Reviewing a nanobody design against a RidA family protein

The target is a RidA family protein from Actinomycetes: MLGRVTIERSNPPALHATPGYHHVTKIRADELVMLAGQCPLQPSGELAKGGLTGQTEQVIQNILVALDAAGATPTDVVRTVIYVASPVREQLSAVWTQLNESPLAPAFTSASTLLGVAQLGFPGQLVEIDVTAAL

The starting binder is a 117-residue nanobody: QVQLQESGGGLVQPGGSLRLSCAASGSPISKLIVGWYRQAPGKQRELVAAISTSGFTFYADSVKGRFTISRDNAKNTVYLQMNSLKPEDTAVYYCTAFDKEELKDYWGQGTQVTVSS

Modelled complex:
């Protein structure tokens, strides 16, 4: 029993309703696990095919690999920031839906931010996700 | 309170098959995100396969094409069909579940799979 690790997710009633994340994630933990922004590159360094959907799938896989290596699971995630290189709001919503239908879905019940941005760092990159977990 | 009971593990020869079962009680399995983790001695645990509440499936690259996750809501059970087993698949396999409404995760006690000639 881990006994000392707590993750409390809450929505104060004075704040607006959310589509699955919580306004506040409060933790007591021994370690922070910070992932570098996860990009849609395959292990070879090649950009994943399949546009935003395929790139989002690759980022999901990369986050799961990194969490596994750190001894964490998606339920240990306490903060996410999701960057989508698109001016089209519907594409942001599509990414959110895809993430919430994936094994990473528990991560997006914590404090989360979803942004449209003009550019990301790798050529052709459409999505990047920052993840922090607590153990 | 959700409880998960794994079954179906055992000893099998390379190239063989096993089917693991994860029976849930305390909640309809259709409300849970269900996954299978495995852990071999001395290694980090890894997510092997998962199925979302809407039925979308995920597989680790190491098992794609060999393992199939499925859900039977009437039996409140998730299955992992493991075909073409390799010695590298030897591990304790854990069923896990996450309830998004209660914000709780659940783990079974694990079932041993051993692939050896």
């Amino acid at each position: 029993m881990l006994g000392r690790v707590t993750i409390e997710r809450s929505n104060p009633p004075a704040l607006h309703a959310t589509p699955g994340y919580h306004h506040v994630t409060k933790i007591r933990a021994d370690e922070l696990v910070m992932l570098a922004g996860q990009c849609p590159l395959q292990p070879s360094g090649e950009l994943a095919k399949g546009g935003l959907t395929g790139q989002t799938e690759q980022v999901i896989q990369n986050i799961l690999v990194a969490l596994d290596a750190a001894g964490a699971t998606p339920t240990d995630v306490v903060r996410t920031v999701i960057y989508v290189a698109s001016p089209v709001r519907e594409q942001l919503s599509a990414v959110w839906t895809q993430l919430n239908e994936s094994p990473l879905a528990p991560a997006f019940t914590s404090a989360s931010t979803l942004l449209g941005v003009a550019q990301l760092g790798f050529p052709g990159q459409l999505v990047e996700i920052d993840v922090t977990a607590a153990l | 309170q959700v409880q998960l009971q794994e079954s179906g593990g055992g000893l099998v020869q390379p190239g063989g098959s096993l089917r693991l079962s994860c029976a849930a009680s305390g909640s309809p399995i259709s409300k849970l995100i269900v996954g299978w983790y495995r852990q071999a001695p001395g290694k980090q645990r890894e997510l092997v396969a998962a199925i979302s509440t809407s039925g979308f499936t995920f597989y680790a690259d190491s098992v794609k094409g060999r393992f199939t996750i499925s859900r039977d809501n009437a039996k409140n059970t998730v299955y992992l069909q493991m075909n073409s087993l390799k010695p590298e698949d030897t591990a304790v396999y854990y069923c896990t579940a996450f309830d998004k409404e209660e914000l709780k995760d659940y783990w079974g006690q694990g079932t041993q799979v051993t692939v050896s000639s």

The site is mostly helical. Against one target helix, binder F58 rests on Q61 and L64, while framework residues L47 and Q44 hydrogen bond to D68 and A69, respectively. Nearby, CDR2 covers target E101 and P103, and CDR3 reaches target R9, H22, T75, P106 and T109. Numbering runs sequentially along each chain and follows no antibody scheme. The structures and binding effects described here may be plausible, but all are predicted and none is measured.

Each round mutates the current lead, initially the starting design. Round 1 tries S54N in CDR2, where the serine hydrogen bonds to target E101. Computed binding goes down, and the mutation is dropped. The variant has no reliable binding pose, so its contacts are unknown, but asparagine may be too bulky this close to the glutamate.

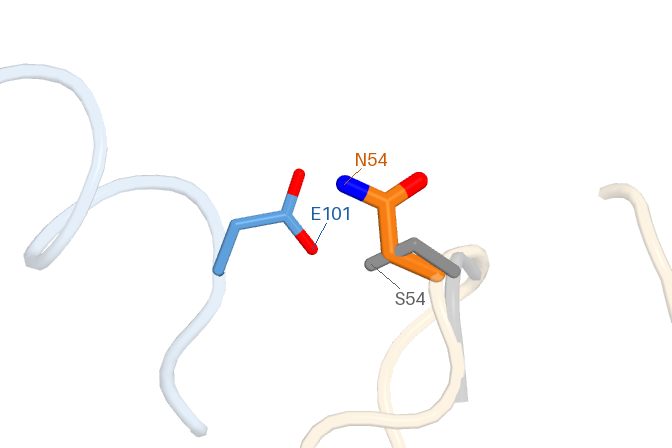
S54N laid onto the earlier pose beside target E101, with the old side chain gray, the new one orange and the target blue. Dashes in these pictures mark polar contacts in a single prediction; some don't hold up in repeat predictions, and the text doesn't count them.

Round 2 replaces the same serine, the partner of target E101, through S54D. This time computed binding falls sharply, and serine stays. No dependable pose emerges. Aspartate is about the size of asparagine, so the greater loss plausibly comes from placing a negative charge beside an acidic residue.

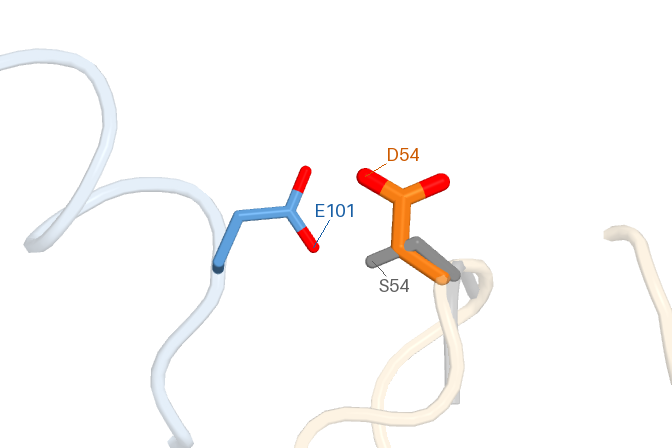
S54D overlaid on the earlier pose, next to target E101.

In round 3, F58M changes the CDR2 ring that lies against target Q61, L64 and P103. The result is a large drop in computed binding, so the current lead stands. The variant cannot be placed with confidence. Methionine is hydrophobic too, but a flexible chain probably covers leucine and proline less well than a broad, rigid ring.

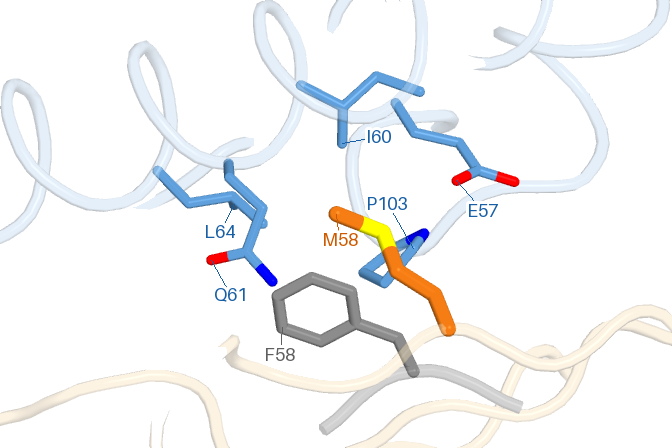
F58M with target E57, I60, Q61, L64 and P103.

Round 4 makes K100Y in CDR3, at a lysine that only grazes target N100. Computed binding goes far down, and the lysine is retained. The variant's pose is uncertain, and so light an original contact does not explain the loss.

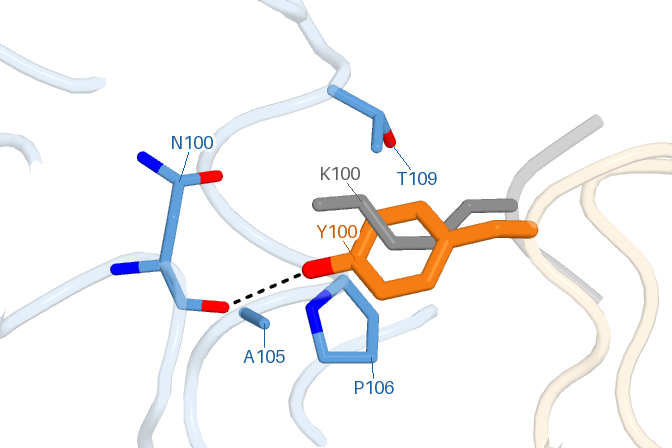
K100Y near target N100, A105, P106 and T109.

Round 5 tests L103Y, at a CDR3 leucine that sits against target R9, H22 and T109. Computed binding drops steeply, and the mutation is set aside. With no trustworthy pose to inspect, one reasonable guess is that tyrosine is too large for the space.

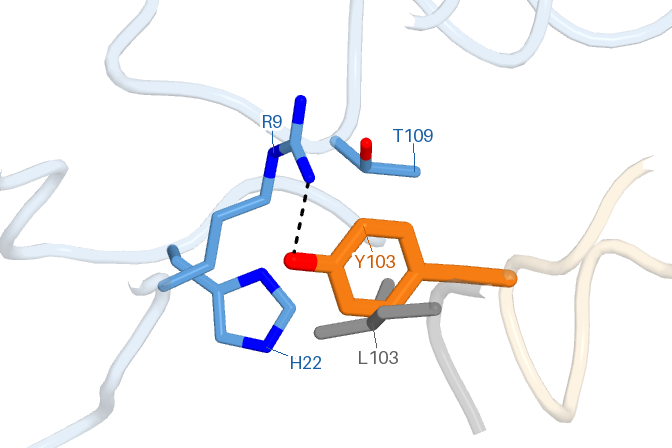
L103Y among target R9, H22 and T109.

Round 6 brings D105E to CDR3, where the aspartate touches and hydrogen bonds to target T75. Computed binding goes up, making this the current lead. The glutamate keeps those interactions and adds a hydrogen bond to target T73, probably because its extra methylene carries the same charge farther. Contacts shift elsewhere too: binder I33 meets target P103, S52 meets S102, and S54 bonds to the backbone of E101, while binder F56 leaves E101.

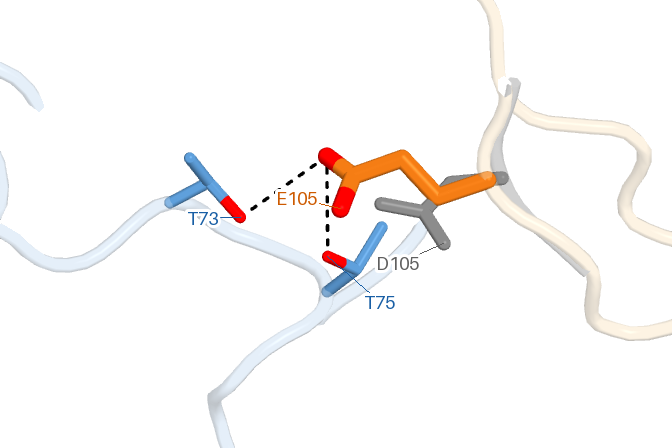
D105E beside target T73 and T75.

Round 7 combines P28T+I33V+F56S+L103V. In CDR1, P28 has no lasting target contact, and I33 touches target P103 and P106. Binder F56 in CDR2 lies on target E57, S102 and P103, and binder L103 on R9, H22 and T109. Together the mutations raise computed binding, and all four are carried forward.

T28 remains off the interface, V33 keeps both prolines, S56 only brushes the target, and V103 retains just R9. Binder Q44 gains a hydrogen bond to the backbone of target D68 and F58 reaches V65, while E105 loses its bond to T73. Smaller side chains may let the nanobody settle closer to the helix, but no single mutation can be given the credit.

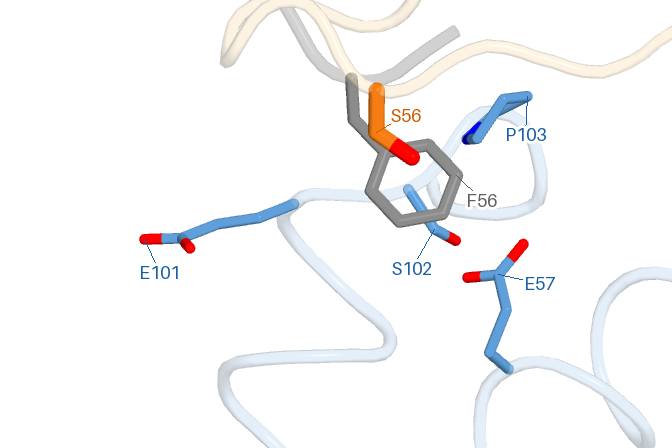
F56S with target E57, E101, S102 and P103.

Round 8 introduces L32K at a CDR1 leucine that has no consistent contact with the target. Computed binding rises, and K32 joins the current lead. The lysine makes no steady contact either, so the interface offers no explanation.

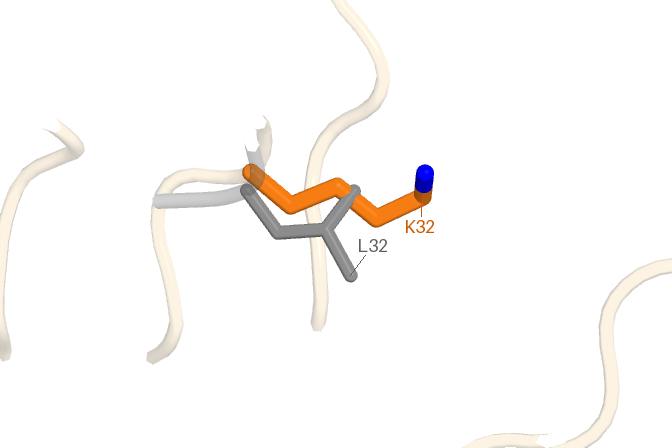
L32K, with no target residue close enough to draw.

Round 9 tries S54A, at the serine that now touches target E101 and hydrogen bonds to its backbone. Computed binding moves up, and alanine is kept. It gives up the hydrogen bond but still rests on E101, and binder L47 picks up contact with target L64. Taken with asparagine and aspartate, this suggests that small size matters more here than hydrogen bonding.

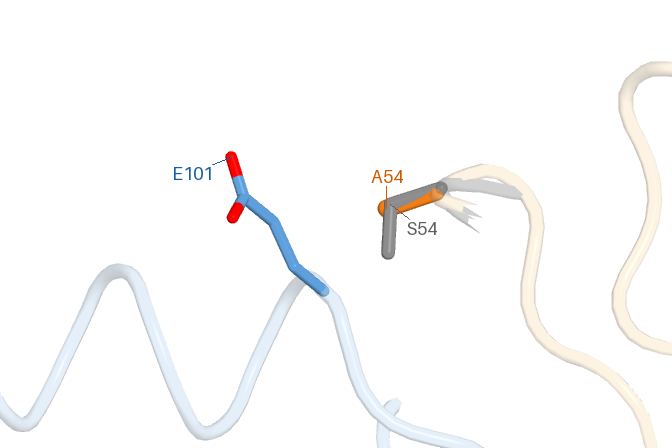
S54A next to target E101.

Round 10 applies S52K+S56M+F58Q+V103A. In CDR2, S52 bonds to the backbone of target E101 and touches S102 and P103, S56 skims the same stretch and E57, and F58 covers Q61, L64, V65 and P103. Binder V103 touches target R9. Computed binding falls a long way, and none of the four is kept. There is no credible pose. Crowding by lysine and loss of the aromatic ring are both plausible causes, but the effects cannot be separated.

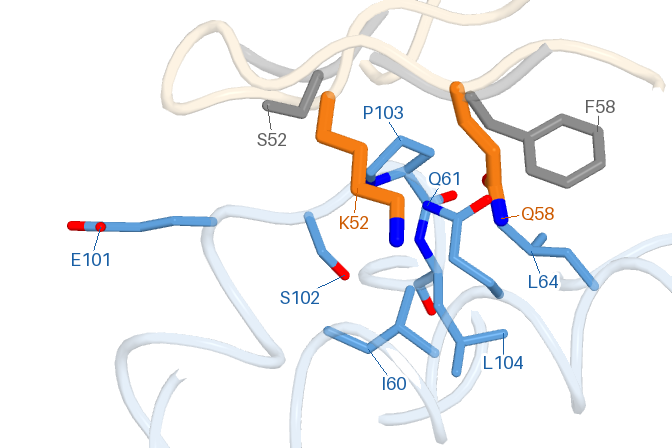
F58Q and S52K laid onto the earlier pose, with target I60, Q61, L64 and E101 through L104.

In round 11, F58Y adds a hydroxyl to the ring covering target Q61, L64, V65 and P103. Computed binding goes down, so phenylalanine remains. Tyrosine holds on to L64, V65 and P103 but loses Q61. Its hydroxyl may fit poorly in this largely nonpolar patch and nudge the ring aside.

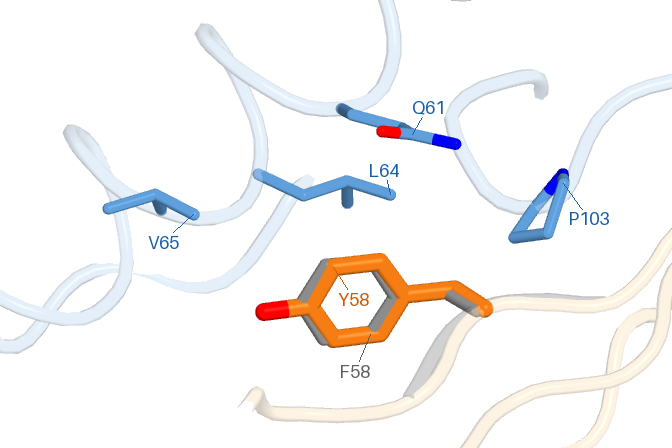
F58Y against target Q61, L64, V65 and P103.

Round 12 makes F98M in CDR3, where the ring contacts target T75, P106 and T109. Computed binding is essentially unchanged, and the current lead keeps F98. Methionine touches T73, P74, T75 and P106. Binder V103 gains contact with target T75, while Y37 stops packing against T73 and E105 against T75. The gains and losses appear to cancel.

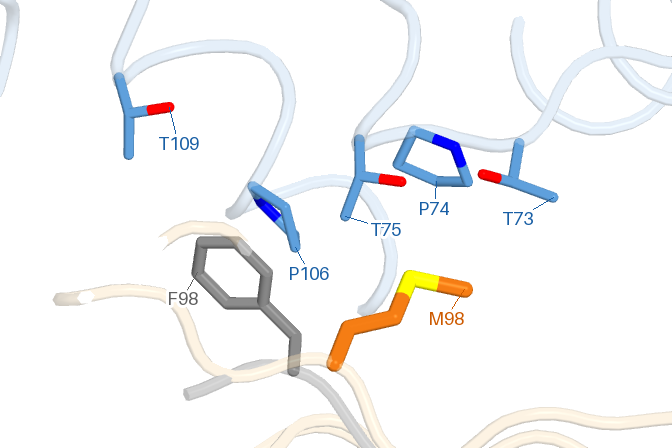
F98M with target T73, P74, T75, P106 and T109.

Round 13 tests F58T, again at the ring on target Q61, L64, V65 and P103. A steep fall in computed binding rules it out, and the pose is unresolved. Threonine is probably too short and polar to span this patch.

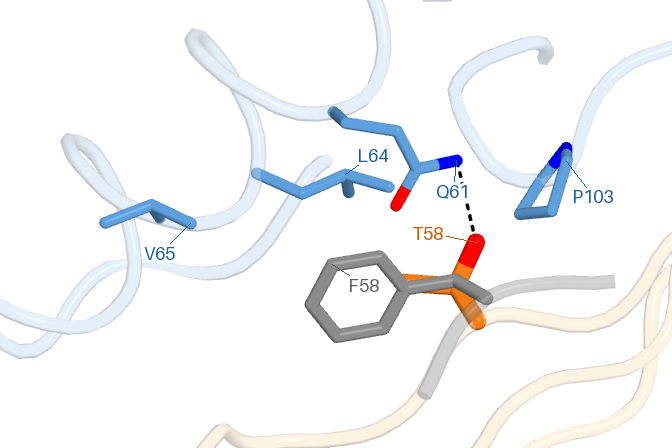
F58T facing target Q61, L64, V65 and P103.

Round 14 tries S52N, at the serine that bonds to the backbone of target E101 and lies against S102 and P103. Computed binding goes sharply down, and S52 stays. No reliable pose is found. Asparagine can also hydrogen bond, but its longer side chain may not fit so near the target's main chain.

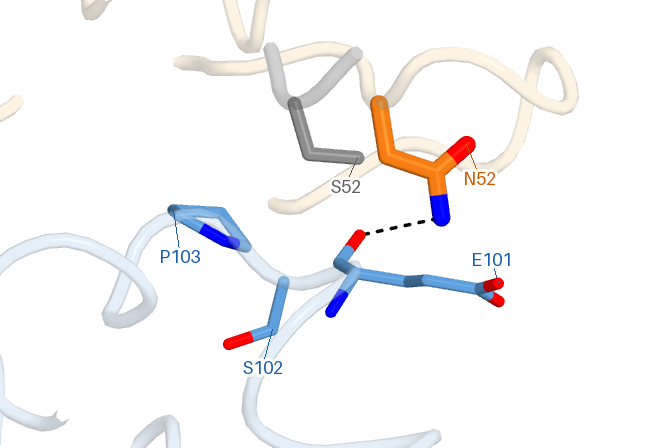
S52N overlaid on the earlier pose, beside target E101, S102 and P103.

Round 15 introduces K31I in CDR1, where the lysine has no stable target contact. Computed binding goes up, and the mutation is adopted. Isoleucine makes no stable contact either, while binder S52 loses touch with target P103 and F98 with T75. These changes do not account for the gain.

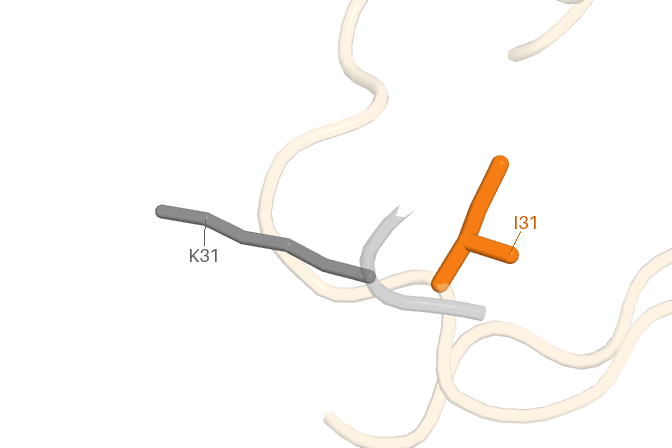
K31I, with no target residue near enough to show.

The best design carries P28T+K31I+L32K+I33V+S54A+F56S+L103V+D105E. Its computed binding is far above that of the start, and its interface is predicted with confidence.

Its sequence is: QVQLQESGGGLVQPGGSLRLSCAASGSTISIKVVGWYRQAPGKQRELVAAISTAGSTFYADSVKGRFTISRDNAKNTVYLQMNSLKPEDTAVYYCTAFDKEEVKEYWGQGTQVTVSS

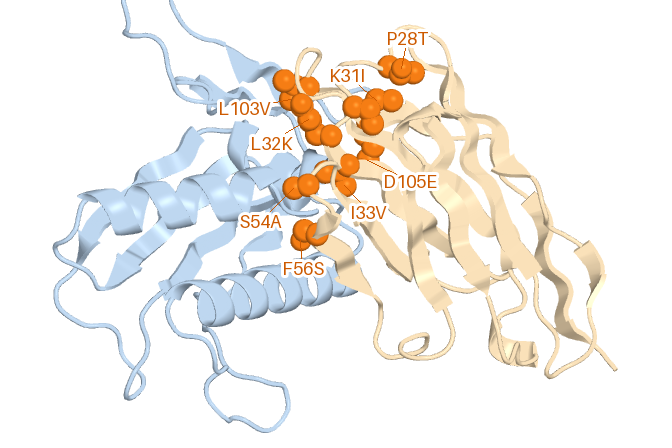
The whole final complex, with the target pale blue, the binder pale orange and the side chains that differ from the start as orange spheres.

The predictions favor a binder built around phenylalanine at position 58, covering target Q61, L64, V65 and P103. Binder V33 and A50 add small hydrophobic contacts on target P103. The framework contributes as well, with L47 on target L64 and D68, Q44 bonding to the backbone of D68 and A69, and Y37 on T73. Next to target E101, small side chains are preferred: serine at 52 for its hydrogen bond to the backbone, and alanine at 54.

In CDR3, the predictions favor glutamate at 105 to reach target T73 and T75, and accept either phenylalanine or methionine at 98 against P106. A modest aliphatic residue suits 103, beside target R9, although V103, like S56, is supported only as part of a group. I31 and K32 help computed binding for reasons the contacts do not reveal. The changes to avoid are replacing F58, even with tyrosine, enlarging 52 or 54, putting an acid at 54, and placing tyrosine at binder position 100 or 103.